# Designing a minibinder against a YgjP-like metallopeptidase domain

The target is a bacterial YgjP-like metallopeptidase domain-containing protein.

Target sequence: MPVRIIVSERRTRTISGRFVSGTLEVRVPVGVPDEVVSRFVTKLRDKEEARRALGTGPVDRAAQDEALHRRALALSRTYFGGLLIPARVQYVTNQATLHGSCSVRTGEIRVSHRLAAMPSWVRDYVLVHEIAHLQVPNHSRAFWRLVARYPLMERARGFLMGAGMTPVEVPDVADPAAVDAPDAPDADDLQVR

Starting minibinder: QFEYLRELVKEFLENFYREFDEAIEEDDDDDDDVEVTMKDYDIFRFFIQYLRFLERLEEEEEQ

In silico complex, binder last:
């Protein structure tokens, strides 16, 4: 993809990028260090590649997010009695190595864009995993008992390890039960496998 | 002497780039136009020049 660097004397500390007819136009302040420009270009190329993996426009991405949310509700009905209901479910482009994340505080579930191109049973595992965090915020024995309700759990975990992806850690929340969970190691232990 | 200051500058630069990356990722994808205002950019430029100065100083000592 061609890149055009445009120095703008009116800019003091703002850098911007725009895709125009297959060219990435980058506007920069005078004297910006080359490494800043290079980093910006690289991040925008990666972001554009991730966007194309999901779809070509906002409508396509909204439809994909809506379908993902509906699937999460269906999985909650199947495996959790419909009691674990995420507030928002969407694909994100800033998680290339992590399969997903859940904010217990907000009920938001984010799924890596890379899963849109993976088998549906892998994506379903990631959804079940993140939905379970609405009830158990750590990777304790109680958490894995919930996720194990999904029959293809171990196969999906193996697939994700082979694809270079890892479980996303939930933000640290004090959990007294986590002290007594010797049979279900943390996600970091599972990553070593 | 300069090693302590070098470590402080490196920590600042690491934080600058982390915030820079986060700003790119949080920008709205809808209009294909990504804009980042670089927080503390004047300080960033000063510290880049400082590190280049230290590198020249080390090169002169190595002969």

All structures and binding effects described here are computed predictions; none has been measured.

## The helical face and the adjoining loop

Trial 1 is Y17Q+E25Y. In the binder's first helix, Y17 rests against target R39, and E25 forms a salt bridge with target K43. Think of this pair as a large downgrade to predicted binding. The variant has no reliable docked pose, so its contacts cannot be read. Giving up both an aromatic ring and a complementary charge may be too costly, though their effects cannot be separated.

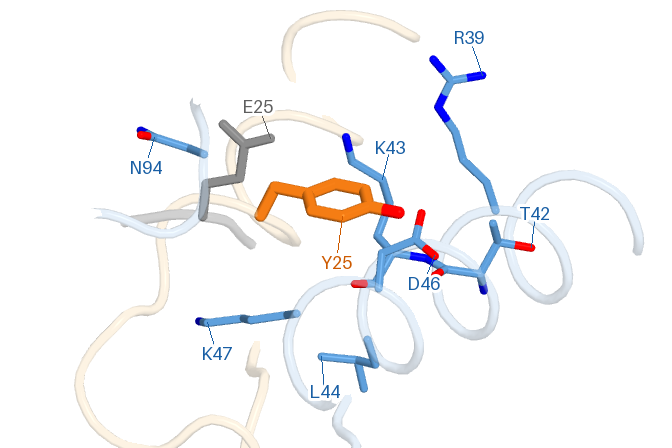
E25Y overlaid on the earlier pose near target K43 and K47, with the old side chain gray, the new one orange and target residues blue. Each close-up shows one of several predicted models, with close polar atoms joined by dashes; the text counts only contacts that most of the models share.

Trial 2 makes D30E+D32E in the binder's acidic loop, where D30 grazes target P58 and D32 brushes target G17, R18 and F19. Our model suggests that this hardly affects recognition, and the starting design remains the current lead. E30 reaches target R51 and pairs with R61, but E32 finds no stable partner and binder D29 loses its salt bridge to target K47. The loop seems merely to trade interactions.

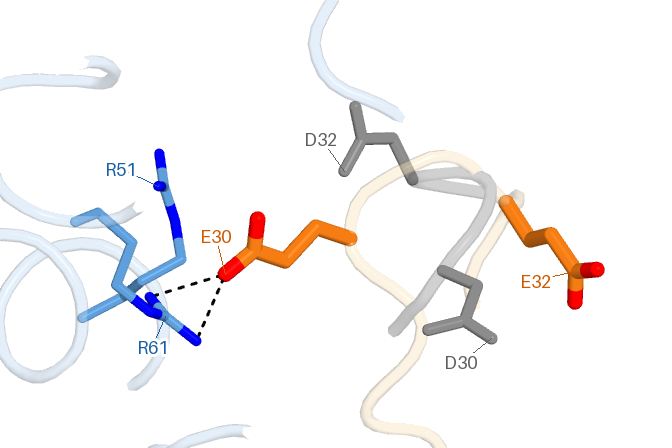
D30E+D32E with target R51 and R61.

Trial 3 is F16W+D21E+I48F. In the binder's first helix, F16 has no consistent contact, while D21 pairs with target R39 and leans on K43. I48, in the second helix, just reaches target E35. For this variant, we'd expect stronger binding than the starting design's, and it becomes the current lead. W16 now meets target V36, F48 lies against target P33, and E21 keeps the aspartate's partners. Binder F20 loses touch with target R39, as does binder Y41 with target T12. The larger rings plausibly cover more nonpolar surface, but no single substitution can take the credit.

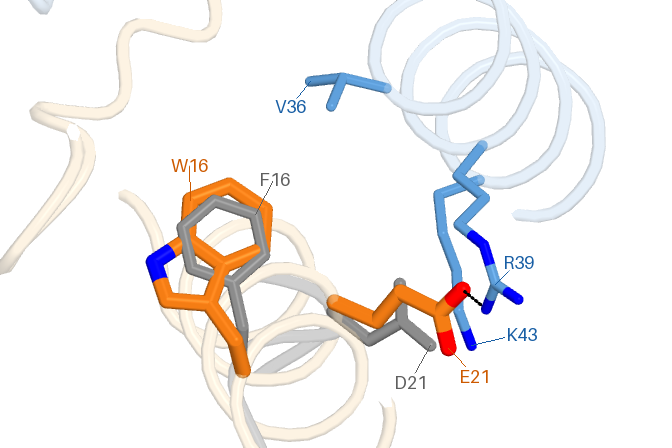
D21E and F16W with target V36, R39 and K43.

Trial 4 combines E25D+D32E+Q49Y. Binder E25 pairs with target K43 and makes a backbone hydrogen bond involving target N94. D32 skims target G17 to F19, and Q49, in the second helix, has no lasting contact. Introduced into the current lead, these substitutions leave predicted affinity about the same and are not kept. D25 retains only the salt bridge, and E32 stays marginal. Y49 hydrogen-bonds to the backbone of target G31 and covers P33, perhaps too peripherally to matter.

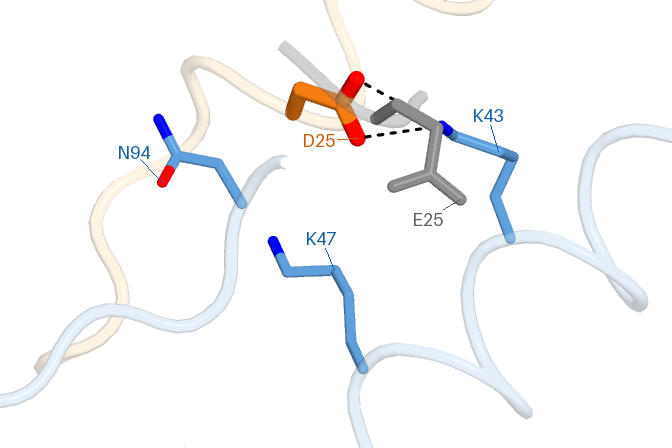
E25D with target K43, K47 and N94.

## The strand and the nonpolar patch beside it

Trial 5 is D29G+T37I. The binder's loop residue D29 forms a salt bridge with target K47, and its strand residue T37 sits against target R13. Predicted engagement of the target persists essentially unchanged, so the current lead stands. G29 makes no steady contact and I37 only grazes target R13 and T14, while binder M38 picks up target T14. The D29 bridge looks dispensable, as exposed ion pairs on flexible loops often are.

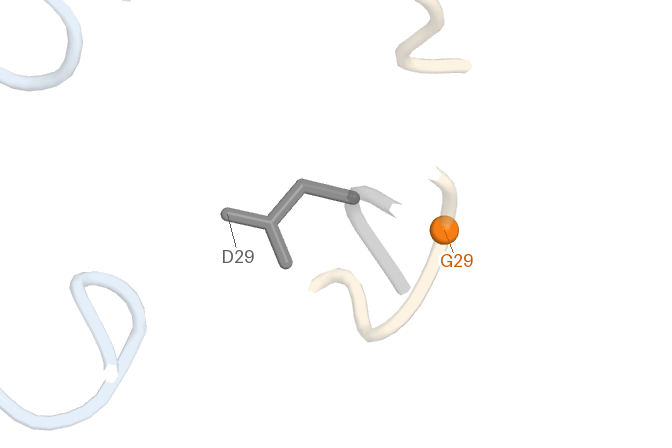
D29G, with no target residue near enough to be drawn.

Trial 6 makes F20R+T37N. Binder F20 nestles among target I15, V36 and F40, and T37 lies on target R13. The likely effect is that binding gets much weaker, and the pair is dropped. No dependable pose emerges. I suspect the arginine, which would put a charge into a nonpolar patch close to target R39, but asparagine also favors strands less than threonine does and may contribute.

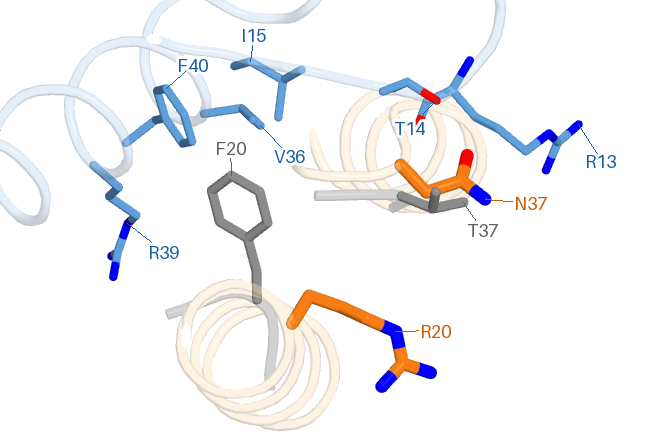
F20R+T37N overlaid on the earlier pose near target R13, I15, V36 and F40.

## Along the first helix

Trial 7 is Y17F+I24V. Binder Y17 hydrogen-bonds to target E35 and lies against both it and R39. I24 contacts target F40 and K43, with a backbone hydrogen bond to K47. Think of this pair as neutral for predicted binding; it is not carried forward. F17 touches target E35, V36 and R39, and V24 keeps the isoleucine's partners. The ring at 17 apparently serves without its hydroxyl, and a smaller branched residue suffices at 24.

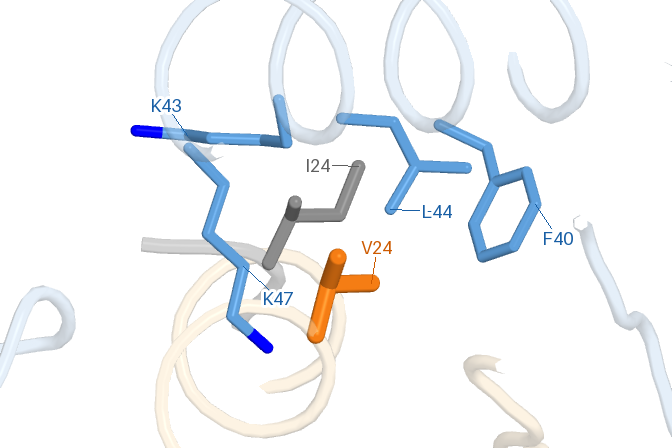
I24V with target F40, K43, L44 and K47.

Trial 8 combines Y17F+E25D+D28S. Binder Y17 starts against target E35 and R39, E25 engages target K43 and N94, and D28, in the loop, pairs with target R110. Our model suggests little effect on recognition, leaving the current lead in place. F17 again adds target V36, D25 holds K43, and S28 merely brushes target K47. The R110 bridge, like that of D29, probably contributes little.

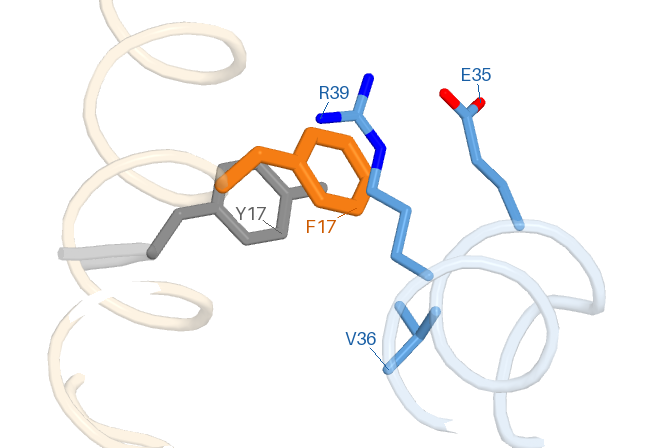
Y17F with target E35, V36 and R39.

Trial 9 is Y17L+F20L+E25D. Binder Y17 lies on target E35 and R39, F20 fills the patch of target I15, V36 and F40, and E25 engages target K43 and N94. For this variant, we'd expect weaker binding than the current lead's, and it is set aside. L17 contacts target V36 and R39, but L20 scarcely reaches I15 and V36. Binder V34 loses target F40, and binder T37 and Y41 lose target R13, though binder E14 gains a salt bridge to target R39. E25D has been tolerated in other combinations, so the leucines are the likelier cause, presumably filling the space less well than rings.

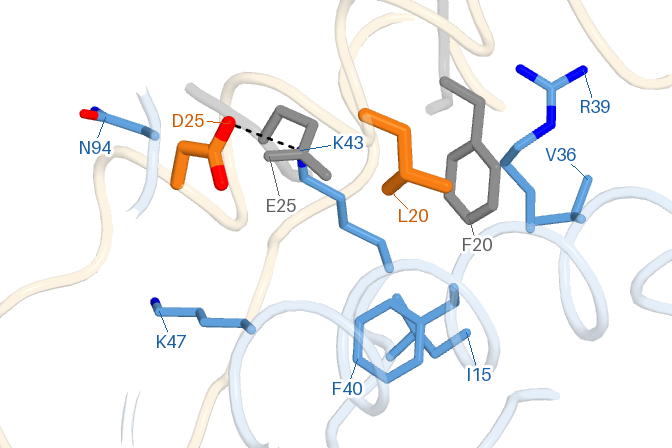
E25D and F20L with target I15, V36, F40 and K43.

## The loop and the helix leading into it

Trial 10 makes D27K+D31P in the binder's loop. D27 lightly touches target K47 and N94, and D31 has no regular partner. Introduced into the binder, the pair improves predicted affinity, and this design becomes the current lead. K27 forms a backbone hydrogen bond with target K47, and P31 rests on target R51. Binder D32 now pairs backbone to backbone with target F19, although binder V34 loses target F40. Proline may stiffen the loop and help extend the strand pairing, while removing two aspartates could ease repulsion within it. Neither substitution is tested alone.

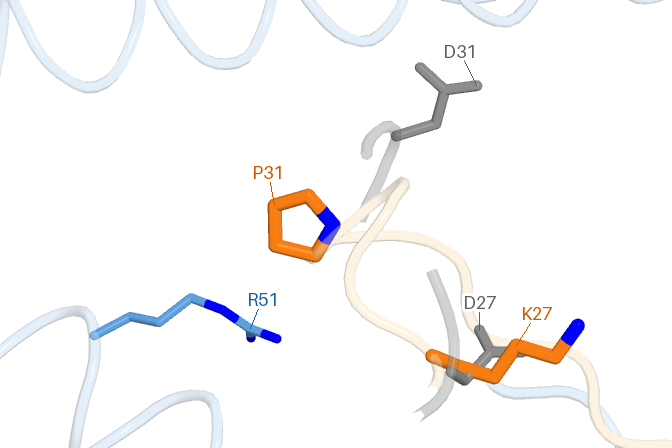
D27K+D31P with target R51.

Trial 11 applies Y17L+F20L+E25D to this new background. Binder Y17 still contacts target E35 and R39, F20 sits on target I15, V36 and F40, and E25 pairs with target K43 while touching K47. Predicted engagement wanes sharply, and the variant is discarded. The binder shifts: L17 moves to target R39 and F40, L20 to F40, K43 and L44, and D25 to K47 and N94. Binder E21 loses its bridge to target R39, and I24 leaves target F40. The rings at 17 and 20 may help hold the helix in register.

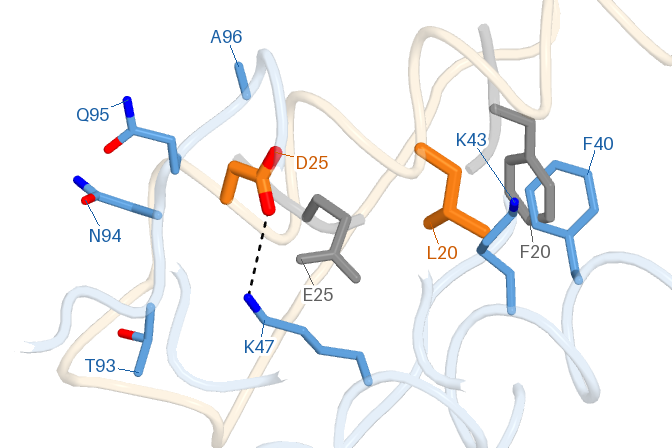
F20L and E25D with target F40, K43, K47 and N94.

Trial 12 is Y17F+E25D, again changing the binder tyrosine on target E35 and R39 and the glutamate on target K43 and K47. The likely effect is that binding gets neither stronger nor weaker, so the current lead stays. F17 contacts target E35, V36 and R39, and D25 keeps the K43 bridge. With E25D common to both variants, this points to the leucines in trial 11, without telling us which matters more.

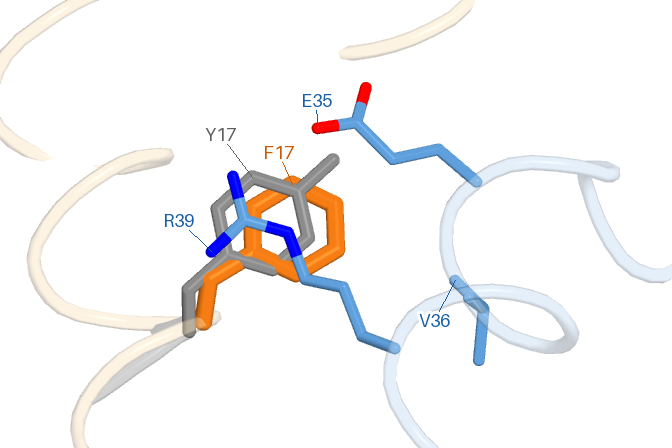
Y17F with target E35, V36 and R39.

## Side chains along the strand

Trial 13 makes D30Q+D33W. Binder D30 has no steady contact in the loop, and D33, at the start of the strand, lies against target R18. Think of these as neutral for predicted binding; neither is kept. Q30 remains unengaged and W33 lies on the same arginine. Binder V34 regains target F40, while P31 loses target R51. Position 33 seems permissive, with extra bulk bringing no evident benefit.

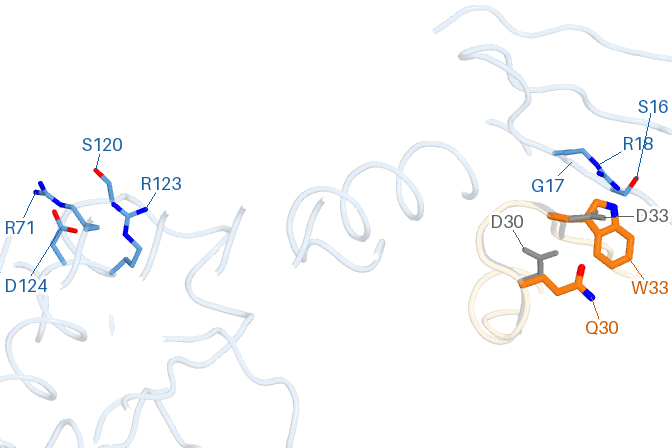
D33W+D30Q with target S16, G17 and R18.

Trial 14 is I24V+E35D+F47A. Binder I24 contacts target F40, K43 and K47. Binder E35, on the strand, pairs with target R11 and touches T14 and S16, while F47, in the second helix, has no stable target contact. Our model suggests that recognition is largely unaffected, and the current lead is retained. V24 preserves its contacts, A47 makes none, and D35 keeps only target S16. The lost R11 bridge may be minor, or offset by a new one between binder D28 and target K47.

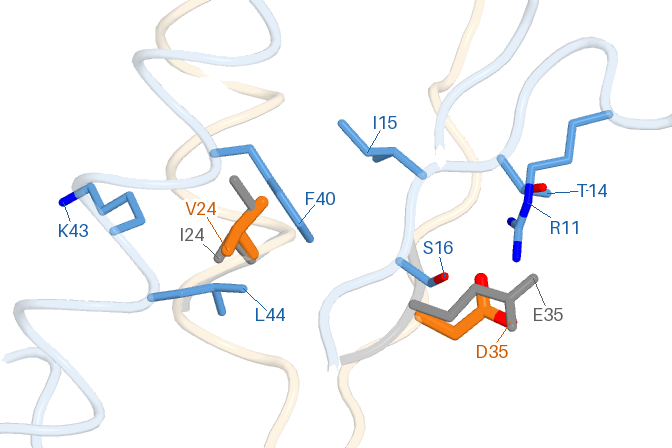
I24V and E35D with target R11, S16, F40 and K43.

Trial 15 is W16Y+E35R. Binder W16 rests on target V36, and binder E35 engages target R11, T14 and S16. For this variant, we'd expect weaker binding than the current lead's, and it is not adopted. Y16 makes no lasting contact, and R35 touches only target S16. Because D35 also lacked the R11 bridge, that loss alone is an unconvincing explanation. The missing tryptophan contact, a positive charge near target R11, or both could be responsible.

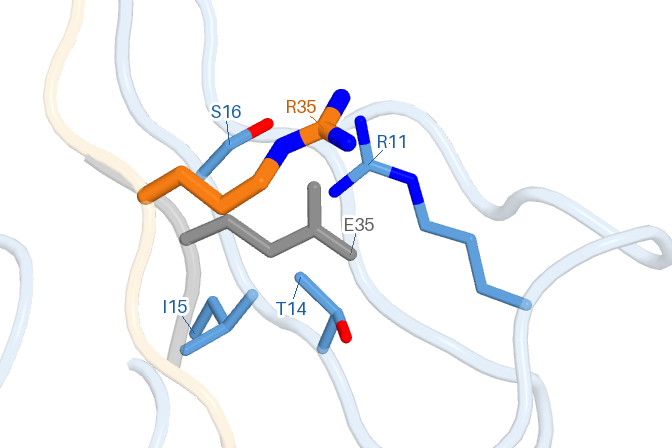
E35R with target R11, T14, I15 and S16.

## What the target wants from a binder

The best design is that of trial 10, carrying F16W+D21E+I48F+D27K+D31P. It has a confidently modelled interface and is predicted to bind better than the starting design.

Final minibinder: QFEYLRELVKEFLENWYREFEEAIEEKDDDPDDVEVTMKDYDIFRFFFQYLRFLERLEEEEEQ

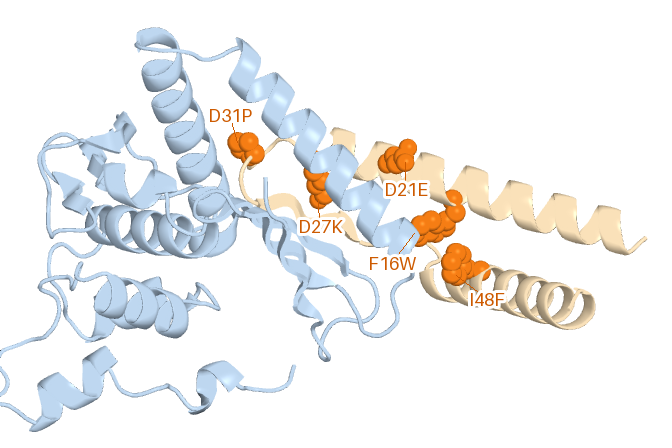
The final complex, with the target pale blue, the binder pale orange and side chains that differ from the start as orange spheres.

The predictions favor aromatic coverage of the target's nonpolar surface: binder F20 on target I15, V36 and F40, with W16, F44 and F48 around target V36 and P33. Binder position 17 accepts tyrosine or phenylalanine, and 24 accepts isoleucine or valine against target F40. Acidic residues at binder 21 and 25 complement target R39 and K43.

Alongside the helices, the backbones of binder D32, V34, V36 and M38 pair with target F19, G17, I15 and R13, respectively. The favored loop leading into this strand carries K27 and P31, while individual loop salt bridges appear expendable.

The predictions argue against replacing the rings at binder 17 and 20 with leucines, and against Y17Q+E25Y, F20R+T37N and W16Y+E35R. These were tested only in combination, so the prudent reading is to keep the rings, preserve the acids facing the target's basic helix, and avoid positive charge at binder positions 20 and 35.